The target is a UvrD-helicase domain-containing protein from Gammaproteobacteria.

Target sequence: MTRVSRDDWVPQGVGGLEGRAWEALRETDSSILVTAGAGAGKTEFLAQKASYLLQTGICPAPKRILAISFKKDAAQNLAERVAKRCPRDQARRFDSITFDAFTKGLLDRFRPALPEPFNAPGTYQIVNPFRRDYDDFIERHGYHGVSAQQLERRLLLTDLPIDLSNGSEVHRALADYWHEQFFGGDEISLSFPMINRLVKLLLQENSNIR

Starting binder sequence: DISEIFKSLSGPLAVKIFKLLLKIHEFLYNSSDSDILKNIKKISGKGKSVQIQILKDKDGKIENVFIYDFDIESFLN

The predicted pose of the binder on its target:
């Protein structure tokens, strides 16, 4: 493995970085927040930062770099750029995944530790419901005071277990939706908002999860 | 590979990373740009190096977060 000193490192595969990007790239002692507009070369900056950390030994073997993106194409683009700029032995220590993939990995690893009824055995499938799927659910169950937007938002934000004590029609609809997705078919169906809530519940119930 | 990531991450560290990312994700869904920036600065804090890149789509949602894991435990305190 060939290391380059911090003073000798140059941007890989490009002509250079602007001064502010160069300064942010070399900052390794403090947490930094970098805000970039569309088309500002942000994916390339992250790839250069990863190359810097790996090639200078600031992130030495066997340590790894984890990059999390909220879109799959962004995660893939970043992985490809790092692989293009780094030798294979360095690039294999760079992980570029989506938040959804990270969360699914946590669920799959720790699923049996969920409280009942969420620890139900068997496989599950990942679904990505459209607005009309929520509309169809609402119509079938007669929740006339609930919109698809409300249900979708509550799936994102409402912690398990759902509090039914306040008489909320939205919470009743949400609880029925969870029940239908877990028990209403041959296989458990989970969207990523639901996976996020299950992982949050898991971590609340098991502070020692390793 | 995802399984390899979890072999090298401690359970408590994976928990801290998830909680940070979920808070960023939930906040950006429901908040203004200025509130988002304020909370990202609060979450990233001071201490060891953590890199957060913000890429917004046309709807103002964050697309990327860059985190590297040397000394990341002090980030989540």
């Amino acid at each position: 493995m060939t290391r380059v000193s911090r003073d000798d490192w140059v941007p890989q595969g490009v002509g250079g970085l602007e001064g502010r990007a160069w300064e942010a790239l070399r900052e390794t002692d403090s947490s930094i927040l970098v805000t970039a507009g569309a088309g500002a070369g942000k994916t390339e900056f992250l790839a250069q930062k990863a190359s810097y950390l790996l090639q200078t030994g600031i992130c030495p073997a066997p340590k790894r770099i984890l990059a999390i993106s909220f879109k799959k194409d962004a995660a893939q683009n970043l992985a490809e750029r790092v692989a293009k700029r780094c030798p294979r032995d360095q690039a294999r220590r760079f992980d570029s995944i989506t938040f959804d993939a990270f969360t699914k990995g946590l669920l799959d690893r720790f699923r049996p530790a969920l409280p009942e009824p969420f620890n139900a055995p068997g496989t599950y499938q990942i679904v990505n419901p459209f607005r009309r799927d929520y509309d169809d659910f609402i119509e079938r169950h007669g929740y006339h005071g609930v919109s698809a937007q409300q249900l979708e938002r509550r799936l994102l934000l409402t912690d398990l277990p759902i509090d039914l004590s306040n008489g909320s029609e939205v919470h009743r609809a949400l609880a029925d939706y969870w029940h239908e997705q877990f028990f209403g078919g041959d296989e458990i169906s989970l969207s990523f908002p639901m996976i996020n809530r299950l992982v949050k519940l898991l971590l609340q119930e098991n502070s020692n999860i390793r | 590979d995802i399984s390899e990531i979890f072999k090298s991450l401690s359970g408590p560290l994976a928990v801290k990373i998830f909680k940070l990312l979920l808070k960023i994700h939930e906040f950006l869904y429901n908040s203004s740009d200025s509130d988002i920036l304020k909370n990202i600065k609060k979450i990233s804090g001071k201490g060891k190096s953590v890199q957060i890149q913000i890429l917004k789509d046309k709807d103002g949602k964050i697309e990327n977060v860059f985190i590297y894991d040397f000394d990341i435990e002090s980030f989540l305190n």

All structures and binding outcomes here are computed predictions, with no measured affinity behind them.

## Trial 1

Mutating the binder's Phe18 to Gln in helix 2 and Gln51 to Leu in strand 1 ranked worse than the starting design. Neither version could be placed reliably on the target, so contacts offered no explanation. Both mutations were dropped.

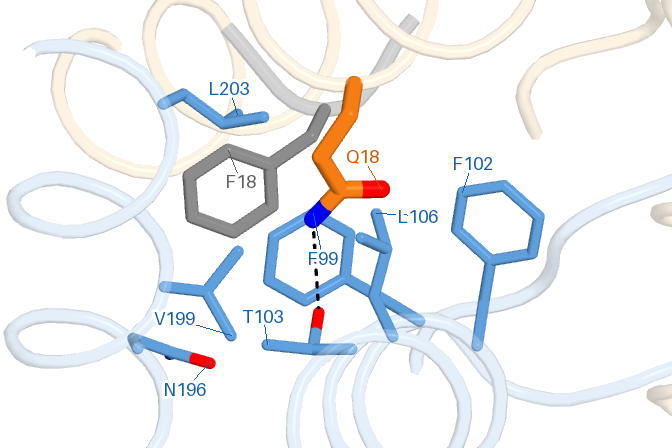
Phe18 to Gln, with the old side chain gray, the new one orange and target residues, including Phe99, Leu106 and Leu203, blue. Throughout, dashed lines are the polar contacts of just the one model drawn; the description keeps to bonds found in a majority of the models.

## Trial 2

With His25 to Lys in helix 2 and Asn64 to Phe in strand 2, predicted affinity rose, and a well-defined complex emerged. Lys25 lay against the target's Phe70 and Phe99 and formed a salt bridge with Asp100. Phe64 settled among the target's Leu46, Ser69, Ala74 and Leu78, a largely nonpolar patch that probably suited a ring better than an amide. This became the best design so far.

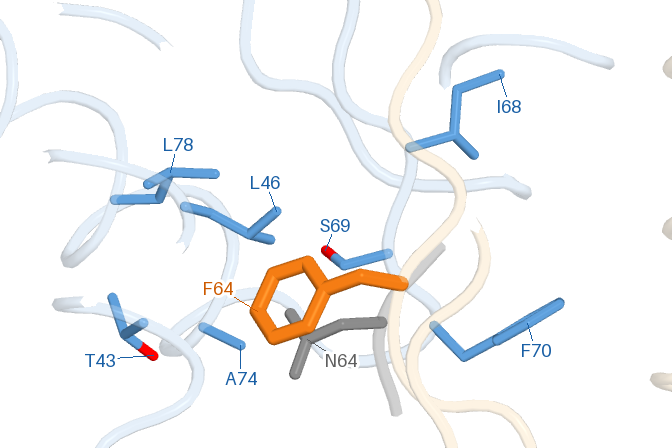
Asn64 to Phe, with the target's Leu46, Ser69, Ala74 and Leu78.

## Trial 3

Lys25 to Val, Ile52 to Ser and Val65 to Leu ranked far worse and were discarded. The binder no longer docked convincingly. Valine lacks lysine's reach and charge, while Ile52 and Val65 had made backbone hydrogen bonds to the target's strands, at Ile32 and Ile68. Any of the three could have been responsible.

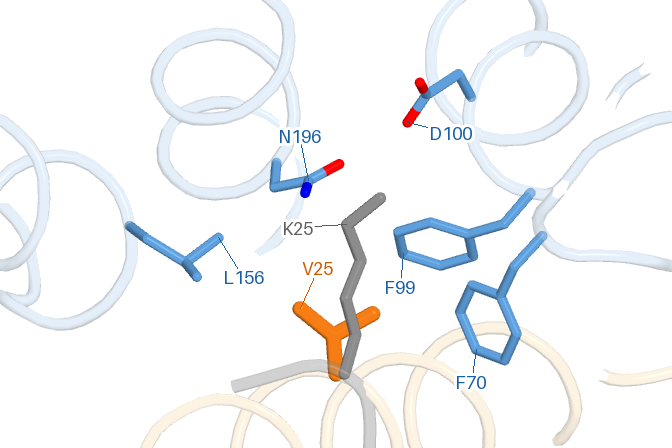
Lys25 to Val, with the target's Phe70, Phe99 and Asp100.

## Trial 4

Leu22 to Ala, Lys58 to Arg and Glu63 to Tyr were predicted to diminish binding. Leu22 had rested against the target's Phe99, Asn196 and Lys200, whereas the short alanine only grazed Phe99. The binder shifted: position 58 left the target's Ala38, and position 63 traded a salt bridge with Lys42 for contacts with Cys59, Lys63 and Arg64. None was kept.

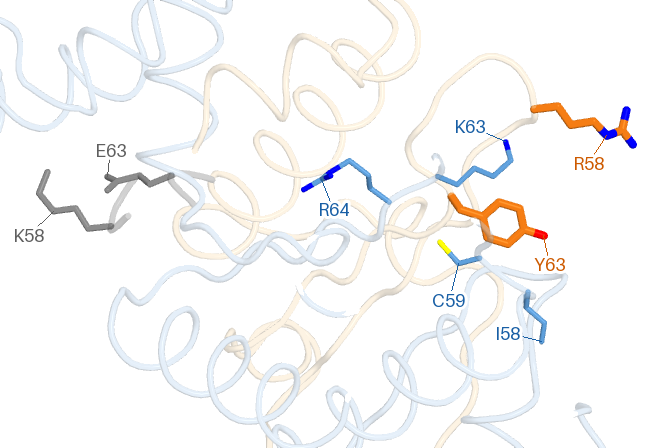
Glu63 to Tyr and Lys58 to Arg near the target's Cys59, Lys63 and Arg64, with the old binder overlaid on the new pose.

## Trial 5

Leu9 to Phe, Asp69 to Gln and Ser74 to Tyr ranked far better. In helix 4, Ser74 had made no lasting contact, but the larger tyrosine reached the target's Arg6, Gly57 and Ile58, plausibly supplying part of the gain. Gln69 gave up a salt bridge with the target's Lys63 but stayed against it and added a hydrogen bond to the Arg64 backbone. Position 9 left the target's Phe102 and just brushed Leu66. All three were carried forward.

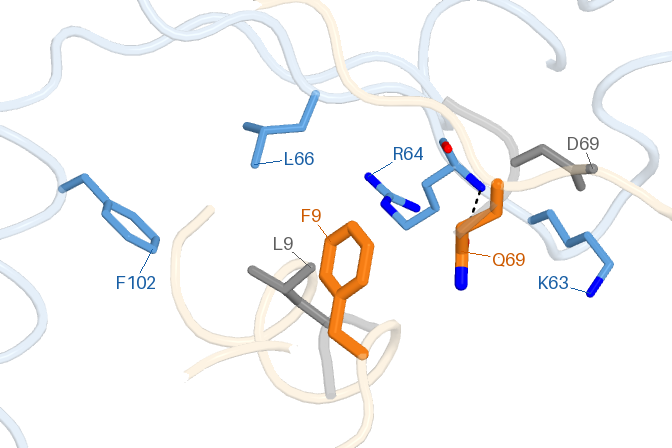
Asp69 to Gln and Leu9 to Phe, with the target's Lys63, Arg64, Leu66 and Phe102.

## Trial 6

After Leu37 to Ser and Phe70 to Trp, the binder was predicted to bind more weakly. In helix 3, the small, polar serine lost leucine's hydrophobic contact with the target's Ile32. Tryptophan met the target's Ile58 just as phenylalanine had, so its bulk brought no new partner. The pair was set aside.

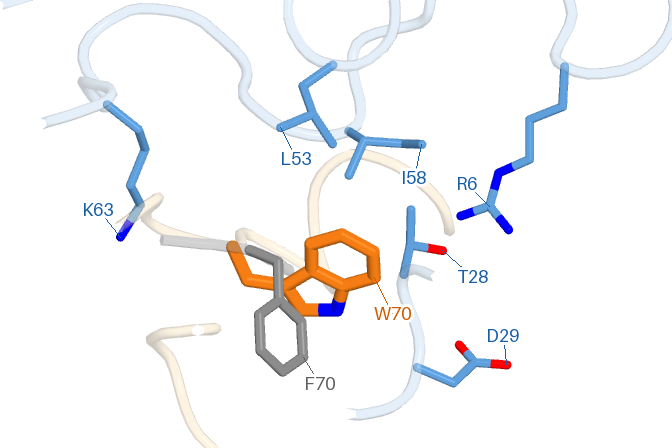
Phe70 to Trp, with the target's Leu53, Ile58 and Lys63.

## Trial 7

Lys25 to Leu with Phe64 to Leu made binding far less likely, by the model, and neither was retained. The binding position became uncertain again. Leucine could neither pair with the target's Asp100 nor, presumably, fill the patch by Leu46 and Leu78 as the ring had. Hydrophobicity alone was apparently insufficient for at least one site.

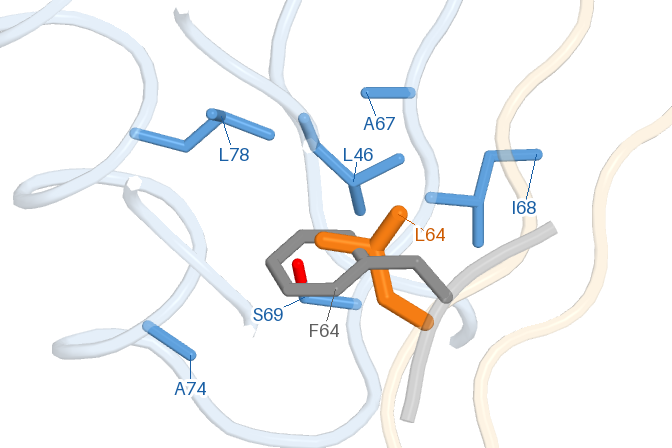
Phe64 to Leu, with the target's Leu46, Ala74 and Leu78.

## Trial 8

Predicted affinity fell sharply with the loop mutations Phe9 to Val and Asp57 to Tyr. Both residues at position 9 only skimmed the target's Leu66, and Tyr57 lost faint contacts with Val34 and Thr35. These small differences hardly explained the outcome, though the binder also moved, and its Ile5 and Ser8 left the target's Leu66 and Arg64. The variant was rejected.

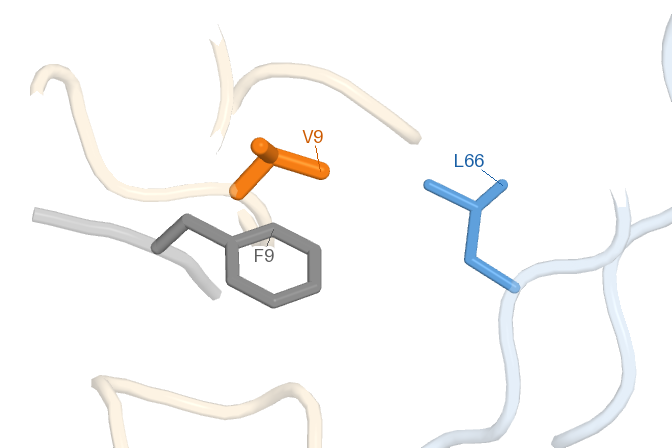
Phe9 to Val, beside the target's Leu66.

## Trial 9

Leu22 to Asp, Ile67 to Val and Gln69 to Leu ranked far worse. Asp22 gained a hydrogen bond to the target's Asn196 and salt bridges with Arg197 and Lys200, but abandoned Phe99. As the binder shifted, positions 67 and 69 lost their backbone bonds to the target's Leu66 and Arg64, suggesting that the strand pairing had loosened. All three were dropped.

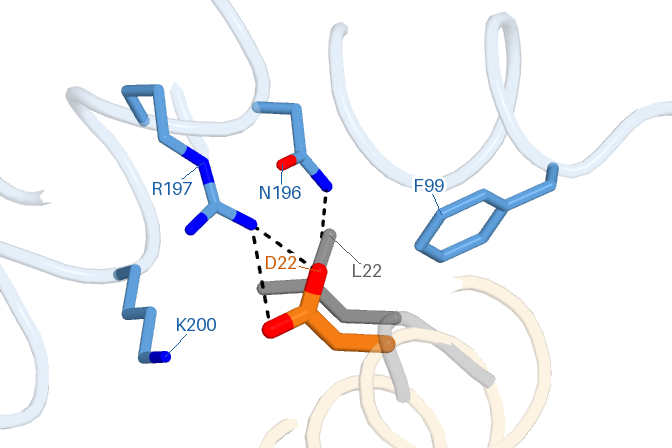
Leu22 to Asp, with the target's Phe99, Asn196, Arg197 and Lys200.

## Trial 10

Lys41 to Leu, Phe70 to Trp and Phe75 to Trp were predicted to diminish binding greatly, and no dependable complex remained. Lys41 had had no regular target partner, but both phenylalanines had leaned on the target's Ile58, with Phe75 also reaching Thr28. Two larger rings may have crowded that surface. The best design so far stood.

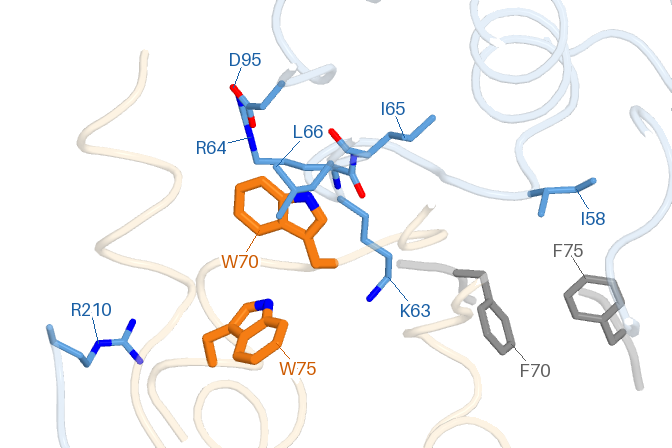
Phe70 to Trp and Phe75 to Trp, overlaid on the earlier design's pose, with the target's Ile58, Lys63 and Arg64.

## Trial 11

With Glu4 to Lys, Leu22 to Asp and Asp71 to Ser, the design ranked far worse and was discarded. Position 4 lost only a glancing contact with the target's Arg64, and Ser71 stayed by Pro60 while gaining a backbone bond to Ile58. Asp22 again exchanged the target's Phe99 for polar partners. Salt bridges, which cost buried charges their surrounding water, may have been poor compensation for leucine's packing.

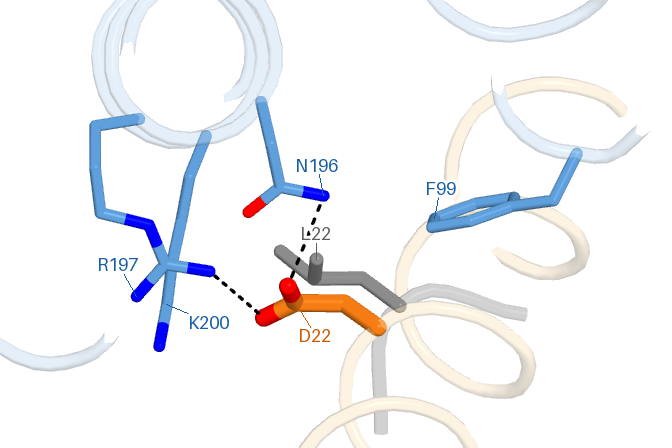
Leu22 to Asp, among the target's Phe99, Asn196, Arg197 and Lys200.

## Trial 12

Ile24 to Phe and Gln51 to Lys lowered predicted affinity. Ile24 had touched the target's Phe70, but the bulkier ring found no stable partner, perhaps because it fitted poorly. Position 51 moved its hydrogen bond from the target's Thr28 backbone to that of Asp29. Neither mutation was adopted.

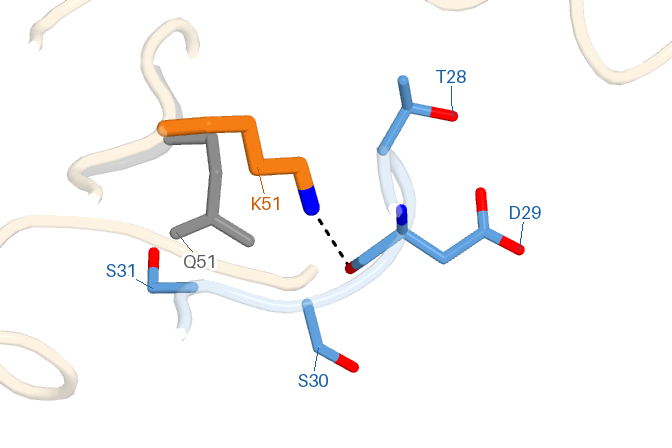
Gln51 to Lys, with the target's Thr28 and Asp29.

## Trial 13

Ser3 to Asp in helix 1 and Gly11 to Leu in helix 2 were predicted to boost binding. Asp3 turned a fleeting contact with the target's Arg109 into a salt bridge. Leu11 put a hydrophobic side chain against the target's Phe110, where glycine had none to offer. Either could have helped, and the gain came although Lys25 lost its salt bridge to the target's Asp100. This became the best design so far.

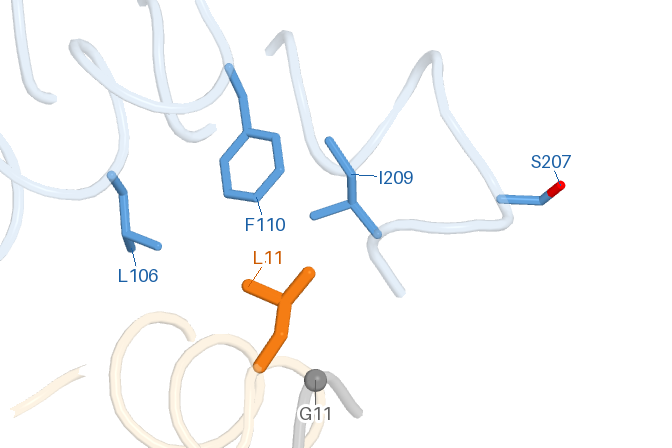
Gly11 to Leu, with the target's Leu106, Phe110 and Ile209.

## Trial 14

The binder was predicted to bind far more weakly after Leu22 to Gly, Phe66 to Ser and Asp71 to Ser. Phe66 had nestled among the target's Leu46, Lys49, Ala50, Leu53 and Ile65, whereas serine reached only Ala67. Gly22 kept just a trace of contact with the target's Phe99, and Ser71 left Ile58 and Pro60. Stripping two hydrophobic sites was the likely cost, and nothing was kept.

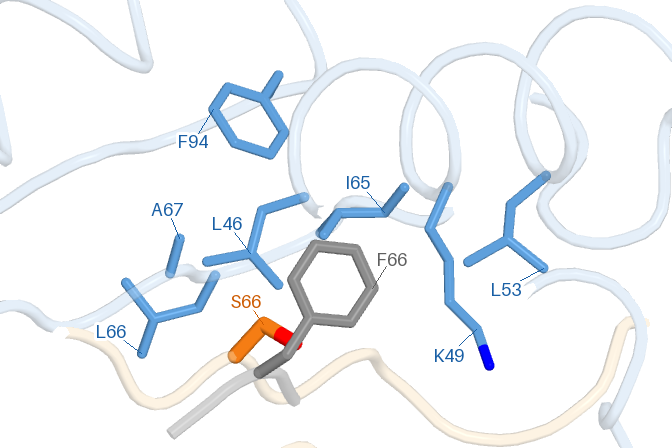
Phe66 to Ser, with the target's Leu46, Lys49, Leu53 and Ile65.

## Trial 15

Leu21 to Trp and Phe75 to Met ranked far worse and went no further. Trp21 retained the target's Ile68 and Phe99 and added Ser69 and Phe70, but lost Phe102. The binder's neighbouring Leu22 came off Phe99, possibly displaced by the ring. Met75 held the target's Thr28 but lost Ile58.

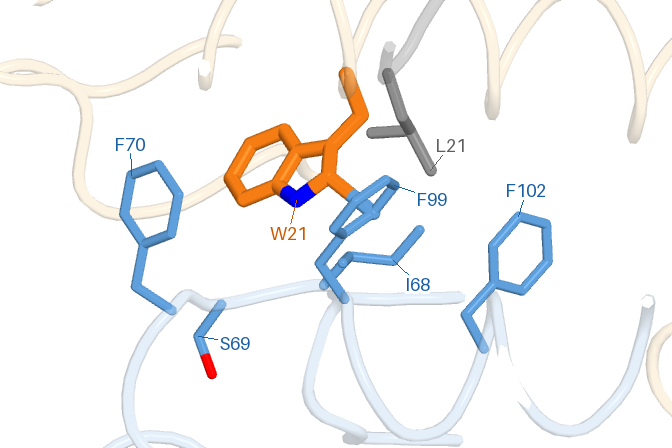
Leu21 to Trp, with the target's Ile68, Phe70, Phe99 and Phe102.

## Trial 16

Phe9 to Trp, Lys46 to Glu and Tyr68 to His caused a large fall in predicted affinity. Local contacts explained little: Trp9 added the target's Ile65 to Arg64 and Leu66, His68 kept Leu53 and Ile65, and position 46 lost only a marginal contact with Asp29. Elsewhere, the binder's Gln53 lost hydrogen bonds to the target's Glu27 and Ser30 backbones. The mutations were dropped.

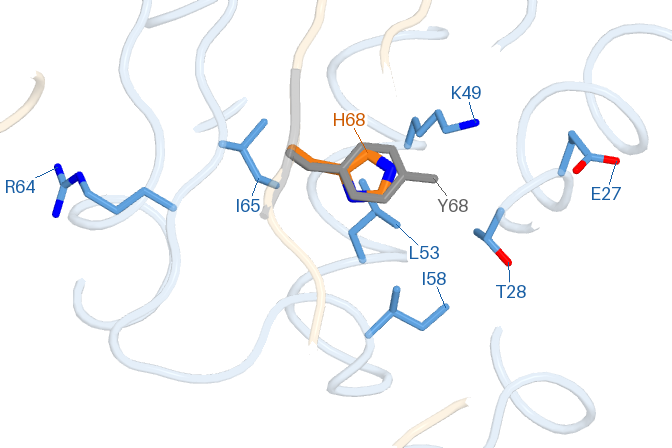
Tyr68 to His, with the target's Leu53 and Ile65.

## Trial 17

By the model, Phe18 to Val, Val65 to Tyr and Phe66 to Leu left the binder far less likely to bind. Phe18 had spanned the target's Phe99, Thr103, Leu106, Val199, Lys200 and Leu203, whereas valine met only Phe102, Leu106 and Leu203. Leu66 lost the target's Ala50 and Leu53 while gaining Ala67 and Phe94. Tyr65 kept its backbone bond and added the target's Phe70. The smaller side chains probably underfilled their sites, and the variant was rejected.

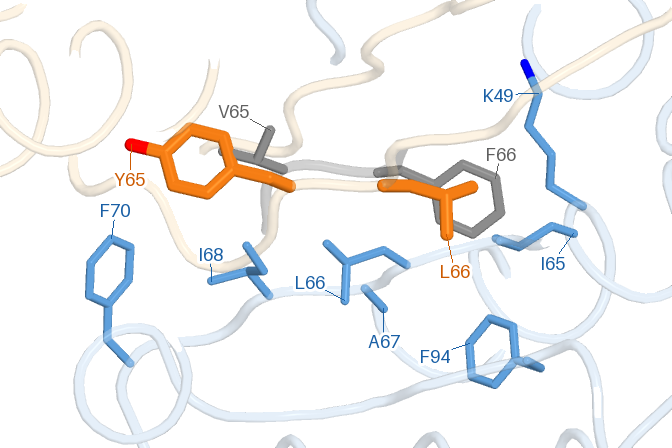
Phe66 to Leu and Val65 to Tyr, with the target's Lys49, Ile65, Ile68, Phe70 and Phe94.

## Trial 18

Ile40 to Asn and Phe75 to His ranked far worse and were not kept. Asn40 lost isoleucine's contact with the target's Ser31, and the binder's nearby Leu37 left Ile32. His75 only brushed the target's Arg6, Asp29 and Ile58, where phenylalanine had sat firmly on Thr28 and Ile58. Both sites may have needed nonpolar side chains.

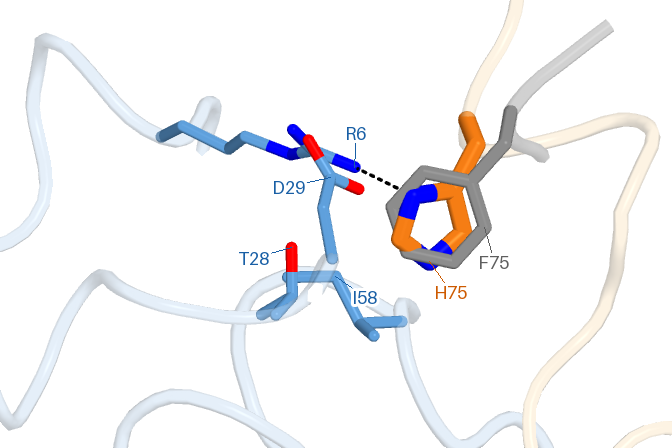
Phe75 to His, with the target's Arg6, Thr28, Asp29 and Ile58.

## What the predictions favor

The best design overall came from trial 13 and also carried the mutations of trials 2 and 5. It ranked far better than the start, with a confidently predicted interface.

Final binder sequence: DIDEIFKSFSLPLAVKIFKLLLKIKEFLYNSSDSDILKNIKKISGKGKSVQIQILKDKDGKIEFVFIYQFDIEYFLN

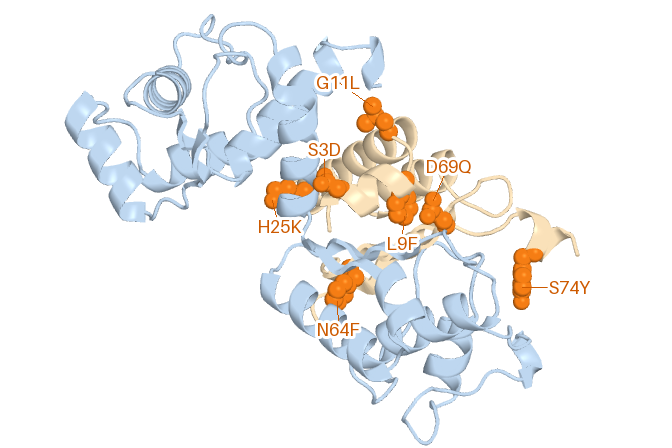
The final complex, with the target pale blue, the binder pale orange and side chains that differ from the start as orange spheres.

Because mutations were always tested in groups, preferences at single positions remain inferences. The predictions favored a hydrophobic helical face, with the binder's Phe6, Leu11, Phe18, Leu21 and Leu22 covering the target's Phe99, Phe102, Leu106, Phe110 and Leu203. At its edges, the binder's Asp3 paired with the target's Arg109, and the long Lys25 lay against Phe99.

They also favored backbone pairing, from binder positions 65, 67 and 69 to the target's Ile68, Leu66 and Arg64, and from position 54 to Ser31 and Leu33. The binder's aromatic Phe64, Phe66 and Tyr68 filled the surface around the target's Leu46, Leu53 and Ile65, while its Phe70, Tyr74 and Phe75 gathered around Ile58.

On this evidence, the changes to avoid were smaller side chains at binder positions 18, 22, 64 and 66, polar ones at 22, 37, 40 and 75, aliphatic replacements for Lys25, and tryptophan at 9, 21, 70 or 75. The predictions favored nonpolar side chains sized to their sites, with charges at the rim.